# Mutating a nanobody against a BON domain protein

A tryptophan on one of the target's helices was the landmark of this site, with two phenylalanines close by and acidic residues on either side. The target was a BON domain-containing protein from Hyphomicrobiales, possibly just one domain of it, and the binder was a nanobody. All structures and binding effects here were computed, not measured.

Target sequence: MAWWIPGSRDVINGIAVTPPEQDAPILVEEAVRLALEKDPLVDAAQVRVGVRRRVVRLTGWTKTEAIRAAAEADAWFVFSVDDVINEIEVGS

Starting nanobody: QVQLQESGGGLVQAGGSLRLSCAASGNLTSSDPMGWYRQAPGKEREFVAGIAGTHTLYADSVKGRFTISRDNAKNTVYLQMNSLKPEDTAVYYCAATDLRRRRRYWGQGTQVTVSS

Backbone model:
């Protein structure tokens, strides 16, 4: 399953909406990464972001369930995200 | 179904304050993400602030000036906007995500106008 989109795109300062909504997997990925990087609870280096269409898949590790939930909320805050699949593992 | 009703918008001078409210109806929990977005004329809608449980996130342009909070007893999310600038002028929209149904809902928007 290809949930990672290669390529580079302009940095999104703030989270923007682009009509038409179908043209932006790389923009969605960059927006989600920016949201995670701004979140002091989340170590963005330990969370991987994959995007297909406007579905975000989160993988990686967090120390606690609260951090895992925060990472998912950050993805949902991105306007152009239609769904989030949270597969982050929690350390114990 | 979730319905969202924004209030508290208006006209204010630069440096002033406003408090926006977003009352939610339906089955949301305090963990369900809620947030504020804004759209100025001719610009794209952008994220302003979000809350999920006790977790909050802010756009850089508003950090330190705006505060998001939630009153779980009233199912209401607030945006306290201080030190307002003309560039904060926009229609402000509330949104909520029902995580169990994986569905997002939007309010109608409330106008905030900051005069210089």
């Amino acid at each position: 399953m290809a949930w990672w989109i290669p390529g580079s795109r302009d940095v999104i300062n703030g989270i923007a909406v682009t009509p038409p909504e179908q043209d932006a997997p790389i923009l969605v990925e960059e927006a989600v990464r920016l949201a995670l990087e701004k979140d002091p609870l989340v170590d963005a280096a330990q969370v991987r972001v994959g995007v297909r269409r406007r579905v975000v898949r989160l993988t990686g590790w967090t120390k606690t369930e609260a951090i895992r939930a925060a990472a998912e909320a950050d993805a949902w805050f991105v306007f152009s995200v239609d769904d989030v699949i949270n597969e982050i593992e929690v350390g114990s | 179904q979730v319905q969202l009703q924004e209030s508290g918008g208006g006209l204010v001078q630069a440096g002033g304050s406003l408090r926006l409210s977003c009352a939610a109806s339906g089955n949301l929990t305090s963990s369900d993400p809620m947030g504020w977005y804004r759209q100025a004329p001719g610009k794209e809608r952008e994220f302003v602030a979000g809350i999920a449980g006790t977790h909050t996130l802010y756009a850089d342009s508003v950090k330190g000036r705006f505060t998001i909070s939630r009153d779980n007893a009233k199912n209401t999310v607030y945006l306290q906007m201080n030190s307002l600038k003309p560039e904060d002028t926009a229609v402000y929209y509330c949104a909520a995500t029902d995580l169990r149904r994986r569905r997002r809902y939007w309010g109608q928007g409330t106008q905030v106008t900051v005069s210089s």

Numbering is sequential along each chain, with no antibody scheme. Initially, the binder's CDR3 surrounded that tryptophan, W76, its framework covered the target's F77 and F79, and CDR2 reached the target's D39 and D74. Each mutant was built on the best design so far and compared with it.

## L99D

With L99D in the binder, the complex was predicted to be far less stable. This CDR3 leucine had rested against the target's W76. Aspartate gave up that contact and sat near the target's E72, so lost hydrophobic contact and charge repulsion probably both hurt.

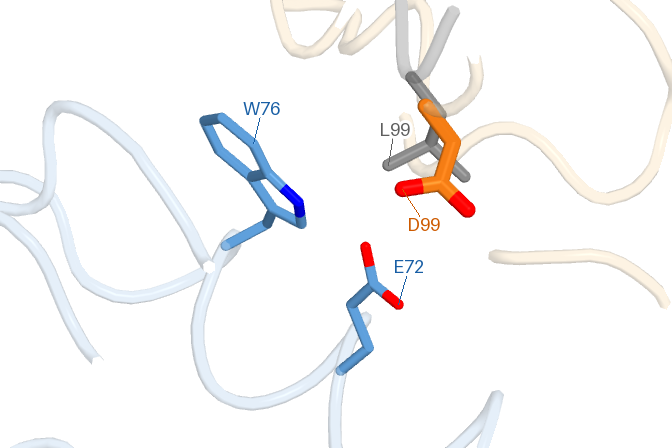
L99D beside the target's E72 and W76, with the old side chain gray, the new one orange and target residues blue. Here and below, any dashes link polar atoms that lie close in one sampled model; some don't hold up in repeat predictions, and the text doesn't count them.

## L28I and A52T

What L28I with A52T did to predicted binding was improve it, and both were kept. CDR1 position 28 made no lasting target contact either way. In CDR2, alanine 52 had only grazed the target's A73 and F77, whereas threonine settled against A73. That closer fit may have outweighed a few contacts lost elsewhere, though neither mutation was tested alone.

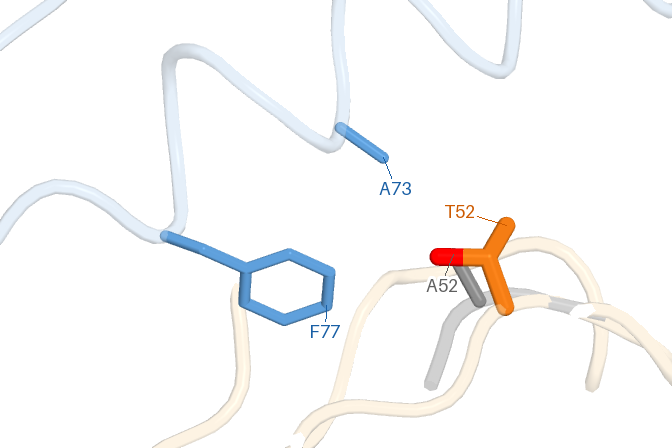
A52T with the target's A73 and F77.

## P33W, T97I, R103Y and R104D

The P33W, T97I, R103Y and R104D mutant was classed as strongly affinity-reducing in the prediction. It could not be placed reliably on the target. The binder's P33 had touched the target's A73 and F77, T97 had touched W76, and R103 had only brushed it. Binder R104 had hydrogen-bonded to the target backbone at W76, F79 and V81, a role that short, acidic aspartate seems ill suited to.

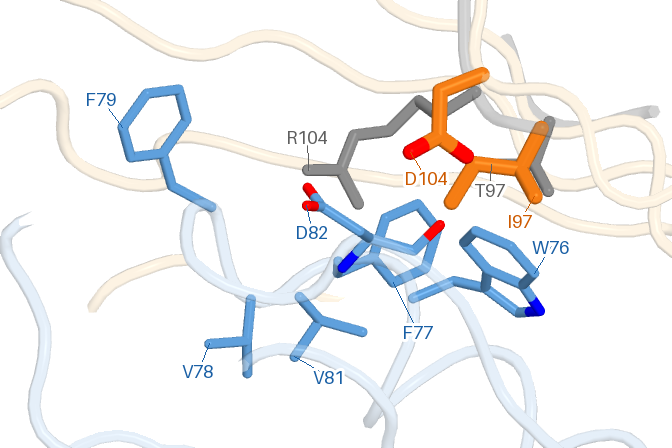
R104D and T97I overlaid on the earlier pose, near the target's W76, F77, F79 and V81.

## R104F

Here's the deal with R104F: it was predicted to bind much worse. No dependable binding mode emerged. Phenylalanine could in principle lie against the target's W76, as this CDR3 arginine had, but its ring cannot donate hydrogen bonds to the backbone. Losing those was the likely cost.

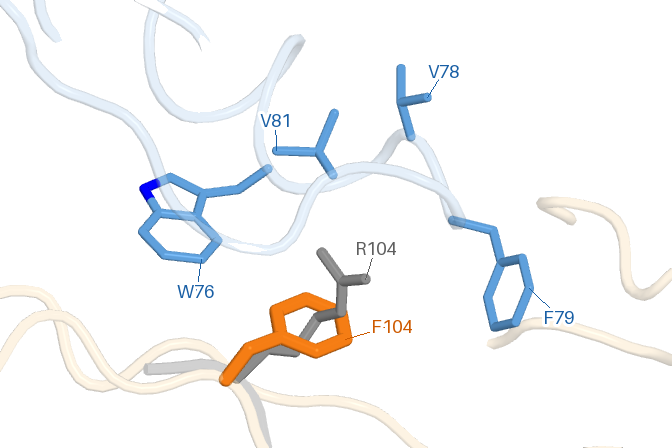
R104F overlaid on the earlier pose, with the target's W76, V78, F79 and V81.

## G53D and T54D

Adding G53D and T54D made the modelled complex far less stable. Neither CDR2 position held a target contact before or after, although the binder's L57 traded the target's F77 for K38. The contacts don't explain so large a drop. Extra negative charge facing an acidic site, or the loss of a flexible glycine, might.

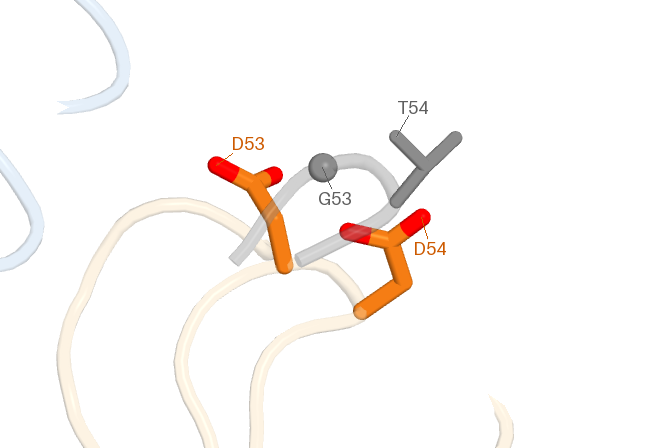
G53D and T54D, with no target residue close enough to draw.

## L57K

L57K did essentially nothing to predicted binding and was not kept. The CDR2 leucine had lain against the target's D39 and F77. Lysine instead formed a salt bridge with the target's D74 and a hydrogen bond to its A35 backbone, apparently an even trade.

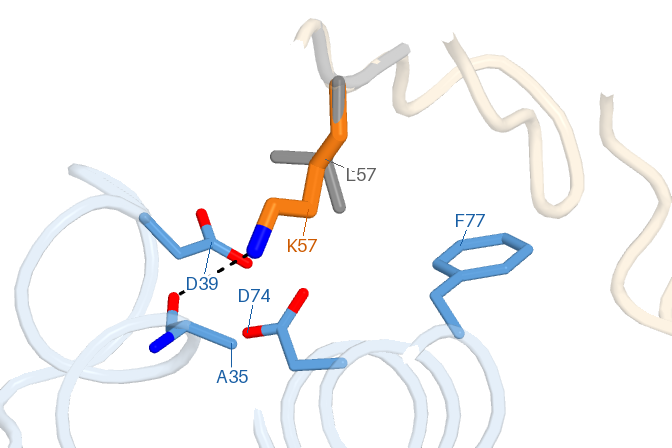
L57K among the target's A35, D39, D74 and F77.

## G50M

G50M came out as strongly affinity-reducing in the model. This CDR2 glycine had scarcely reached the target's F77. Methionine pressed against both A73 and F77, but the binder shifted and its L57 lost hold of F77. The space was probably too tight for a long side chain.

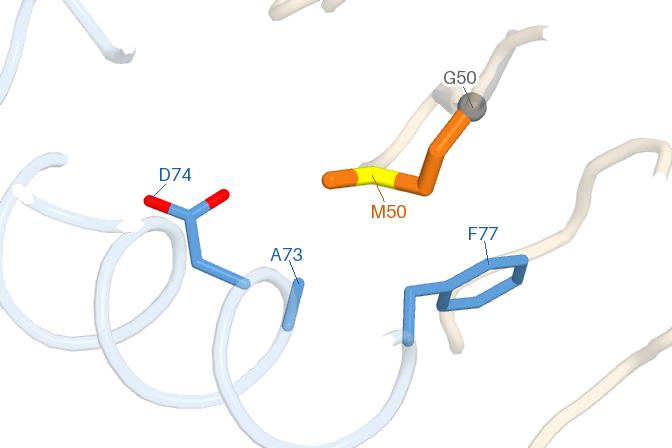
G50M with the target's A73, D74 and F77, the old binder overlaid on the new pose.

## R102Y

The story with R102Y was much weaker predicted binding. The CDR3 arginine had leaned on the target's W76 and formed a salt bridge with D83 on a strand. The mutant had no trustworthy placement, plausibly because neutral tyrosine cannot replace that charge pairing.

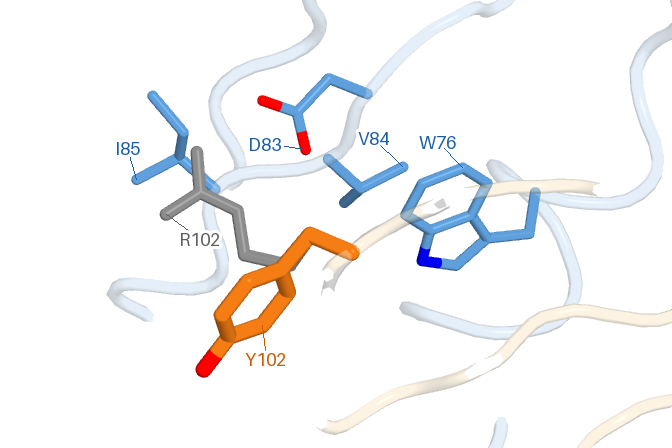
R102Y overlaid on the earlier pose, near the target's W76, D83 and I85.

## T97V

Once the binder acquired T97V, the complex was predicted to be more stable, and the mutation stayed. Both side chains at this CDR3 position touched the target's W76. Valine keeps threonine's shape but swaps its hydroxyl for a methyl, which likely suited the aromatic ring better. Binder R104 also moved a backbone hydrogen bond from the target's F79 to V78.

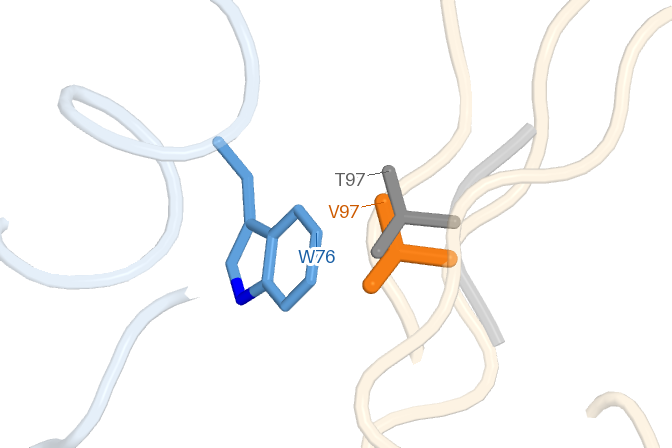
T97V against the target's W76.

## R101D

The effect of R101D on predicted binding was negligible, so R101 remained. Neither side chain at this CDR3 position engaged the target, which probably explains why reversing the charge was tolerated.

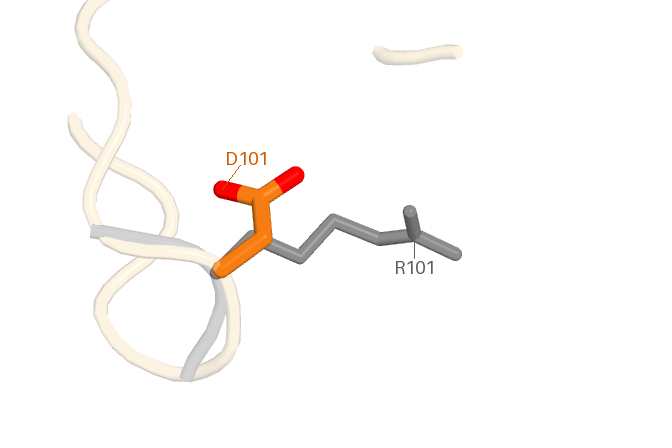
R101D, with no target residue within drawing range.

## L99I and R104L

The L99I and R104L mutant was rated strongly affinity-reducing by the calculation. Its position on the target was uncertain. Binder L99 had contacted the target's E72 and W76, and R104 had bonded to the backbone at W76, V78 and V81. Given R104F, losing the arginine was the main suspect, though L99I may have contributed.

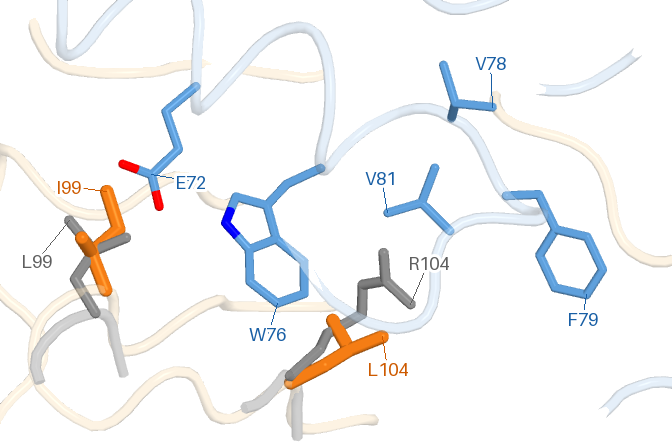
R104L and L99I with the target's E72, W76, V78 and V81.

## G35W, T52I, L57F and V97W

As for G35W, T52I, L57F and V97W together, they were predicted to bind far worse. No convincing complex formed. The binder's G35 had skimmed the target's F77, while T52 met A73, L57 met D39 and F77, and V97 met W76. Every replacement was larger, so crowding was plausible, especially from the tryptophans.

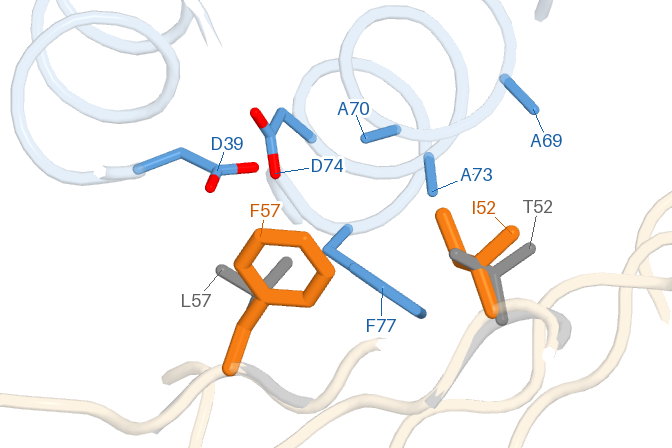
L57F and T52I overlaid on the earlier pose, near the target's D39, A73 and F77.

## T52V, H55Y, L99G and R102M

With T52V, H55Y, L99G and R102M, the complex was expected to be far less stable. The binding mode was left unresolved. Binder T52 had touched the target's A73, and H55 had hydrogen-bonded to D39 beside L41. In CDR3, glycine removed the side chain touching the target's E72 and W76, and methionine removed the charge paired with D83. No single culprit could be picked out.

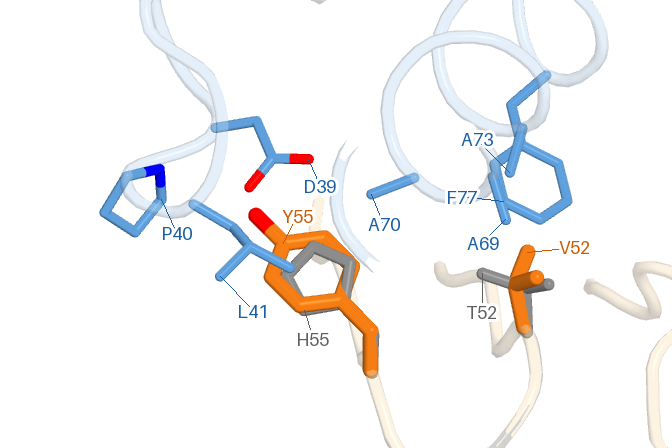
H55Y and T52V overlaid on the earlier pose, near the target's D39, L41 and A73.

## T52I, L57R, L99M and R100E

What T52I, L57R, L99M and R100E did together was strengthen predicted binding, and all were carried forward. Binder I52 extended threonine's contact with the target's A73 to A69. R57 kept leucine's contacts with the target's D39 and F77, adding salt bridges to D39 and D74 and a hydrogen bond to the K38 backbone. M99 stayed against the target's E72 but left W76, and position 100 remained out of contact.

Arginine seemed to combine the hydrophobic contact of leucine with the charge pairing of lysine, but no mutant isolated its contribution.

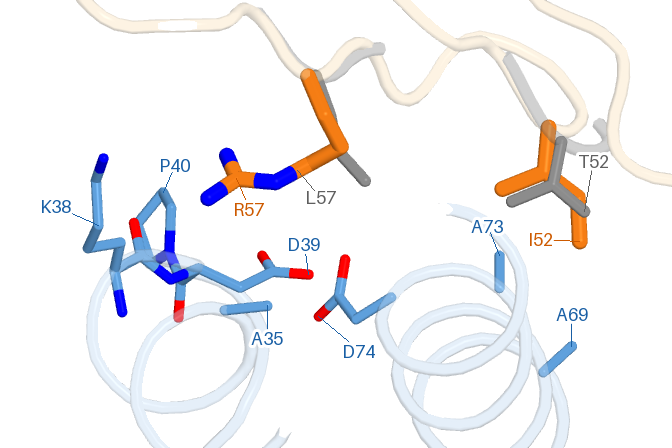
L57R and T52I with the target's K38, D39, A69, A73 and D74.

## R104I

R104I was classed as affinity-reducing in the prediction. Isoleucine still touched the target's W76 but lost arginine's backbone hydrogen bonds to W76, V78 and V81. Hydrophobic contact alone apparently could not do the job.

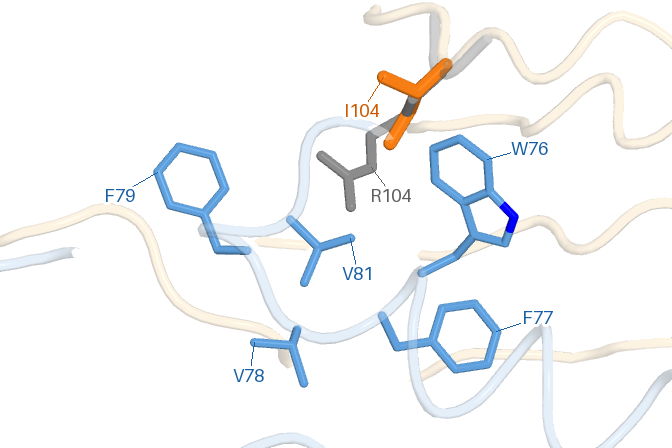
R104I with the target's W76, V78 and V81.

## P33R, I52T, R57E and R103S

The upshot of P33R, I52T, R57E and R103S was much poorer predicted binding. The mutant found no reliable placement. In the earlier pose, binder E57 would face the target's D39 and D74, likely turning attraction into repulsion. The others changed binder residues touching the target's A73 and F77 (P33), A69 and A73 (I52) and, faintly, W76 (R103).

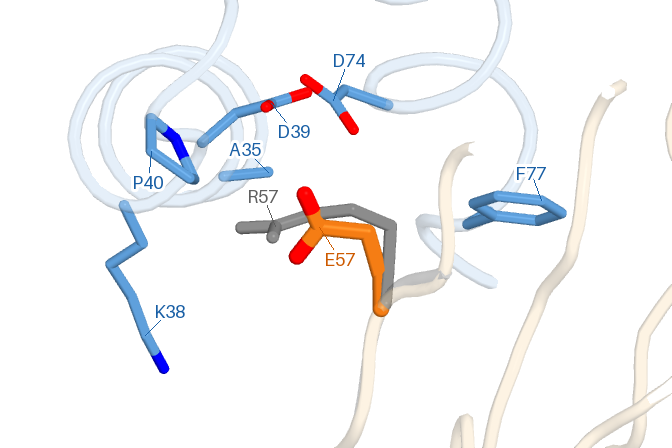
R57E overlaid on the earlier pose, near the target's K38, D39 and D74.

## P33K, G50F, I52M and R57W

Given P33K, G50F, I52M and R57W, the computed complex was far less stable. Its geometry was uncertain. Binder P33 and I52 had sat against the target helix at A73, tryptophan could not keep R57's salt bridges, and phenylalanine at 50 may have crowded the target's F77, as methionine seemed to.

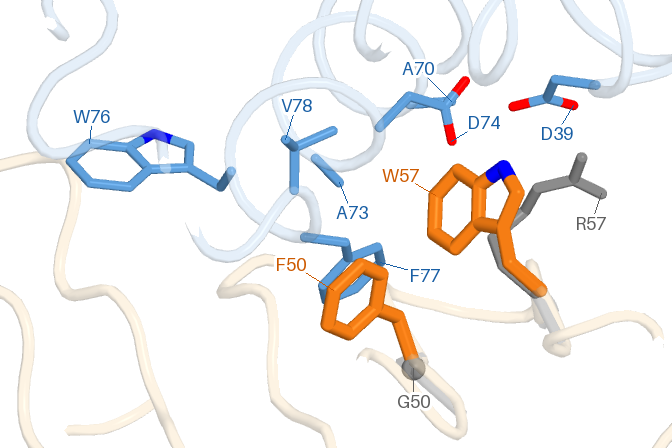
R57W and G50F overlaid on the earlier pose, near the target's D39, A73, D74 and F77.

## G50H, H55N, R57W and R104L

What G50H, H55N, R57W and R104L did to predicted binding was reduce it sharply. No credible arrangement emerged. The binder lost the arginines that had bonded to the target's acidic pair and backbone, changed another partner of the target's D39, and gained bulk beside F77. Any of these could have contributed.

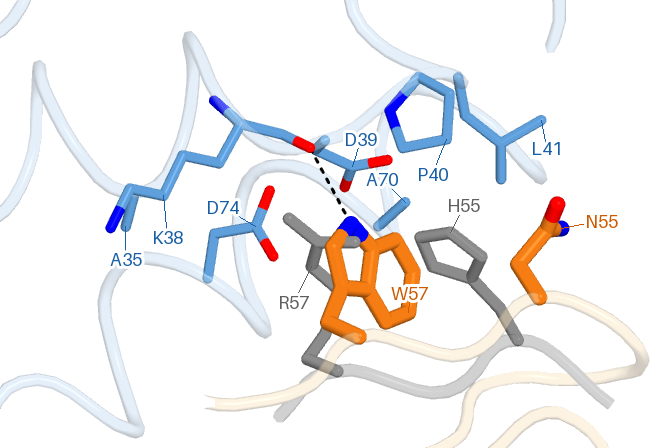
R57W and H55N with the target's K38, D39, L41 and D74.

## The best design overall

The best design carried L28I, A52I, L57R, T97V, L99M and R100E. It was predicted to bind far better than the starting nanobody, with a confidently modelled interface.

Final sequence: QVQLQESGGGLVQAGGSLRLSCAASGNITSSDPMGWYRQAPGKEREFVAGIIGTHTRYADSVKGRFTISRDNAKNTVYLQMNSLKPEDTAVYYCAAVDMERRRRYWGQGTQVTVSS

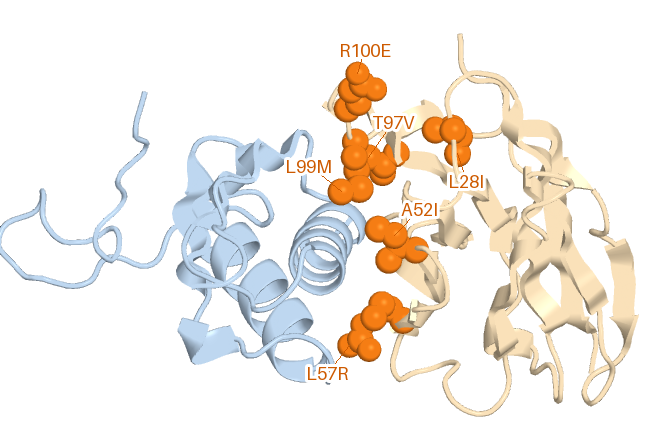
The final complex, with the target pale blue, the binder pale orange and side chains that differ from the start as orange spheres.

## What this target wants

Around the target's W76, the predictions favored a small hydrophobic valine at binder position 97 and arginine at 104 to hydrogen-bond with the neighboring backbone. They also favored positive charge facing the target's acids: R102 for D83 and, less certainly, R57 for D39 and D74.

The best models had binder I52 against the target's A69 and A73, H55 bonded to D39, and leucine or methionine at 99 beside E72. Binder P33, Y37, R45, F47 and W106 covered the target's F77 and F79, and D60 paired with K38, though none was mutated alone.

The predictions argued against bulk at binder position 50, hydrophobic replacements for R104, aspartate at 99 and paired aspartates at 53 and 54. Charge reversal was tolerated at 100 and 101, which stayed clear of the target.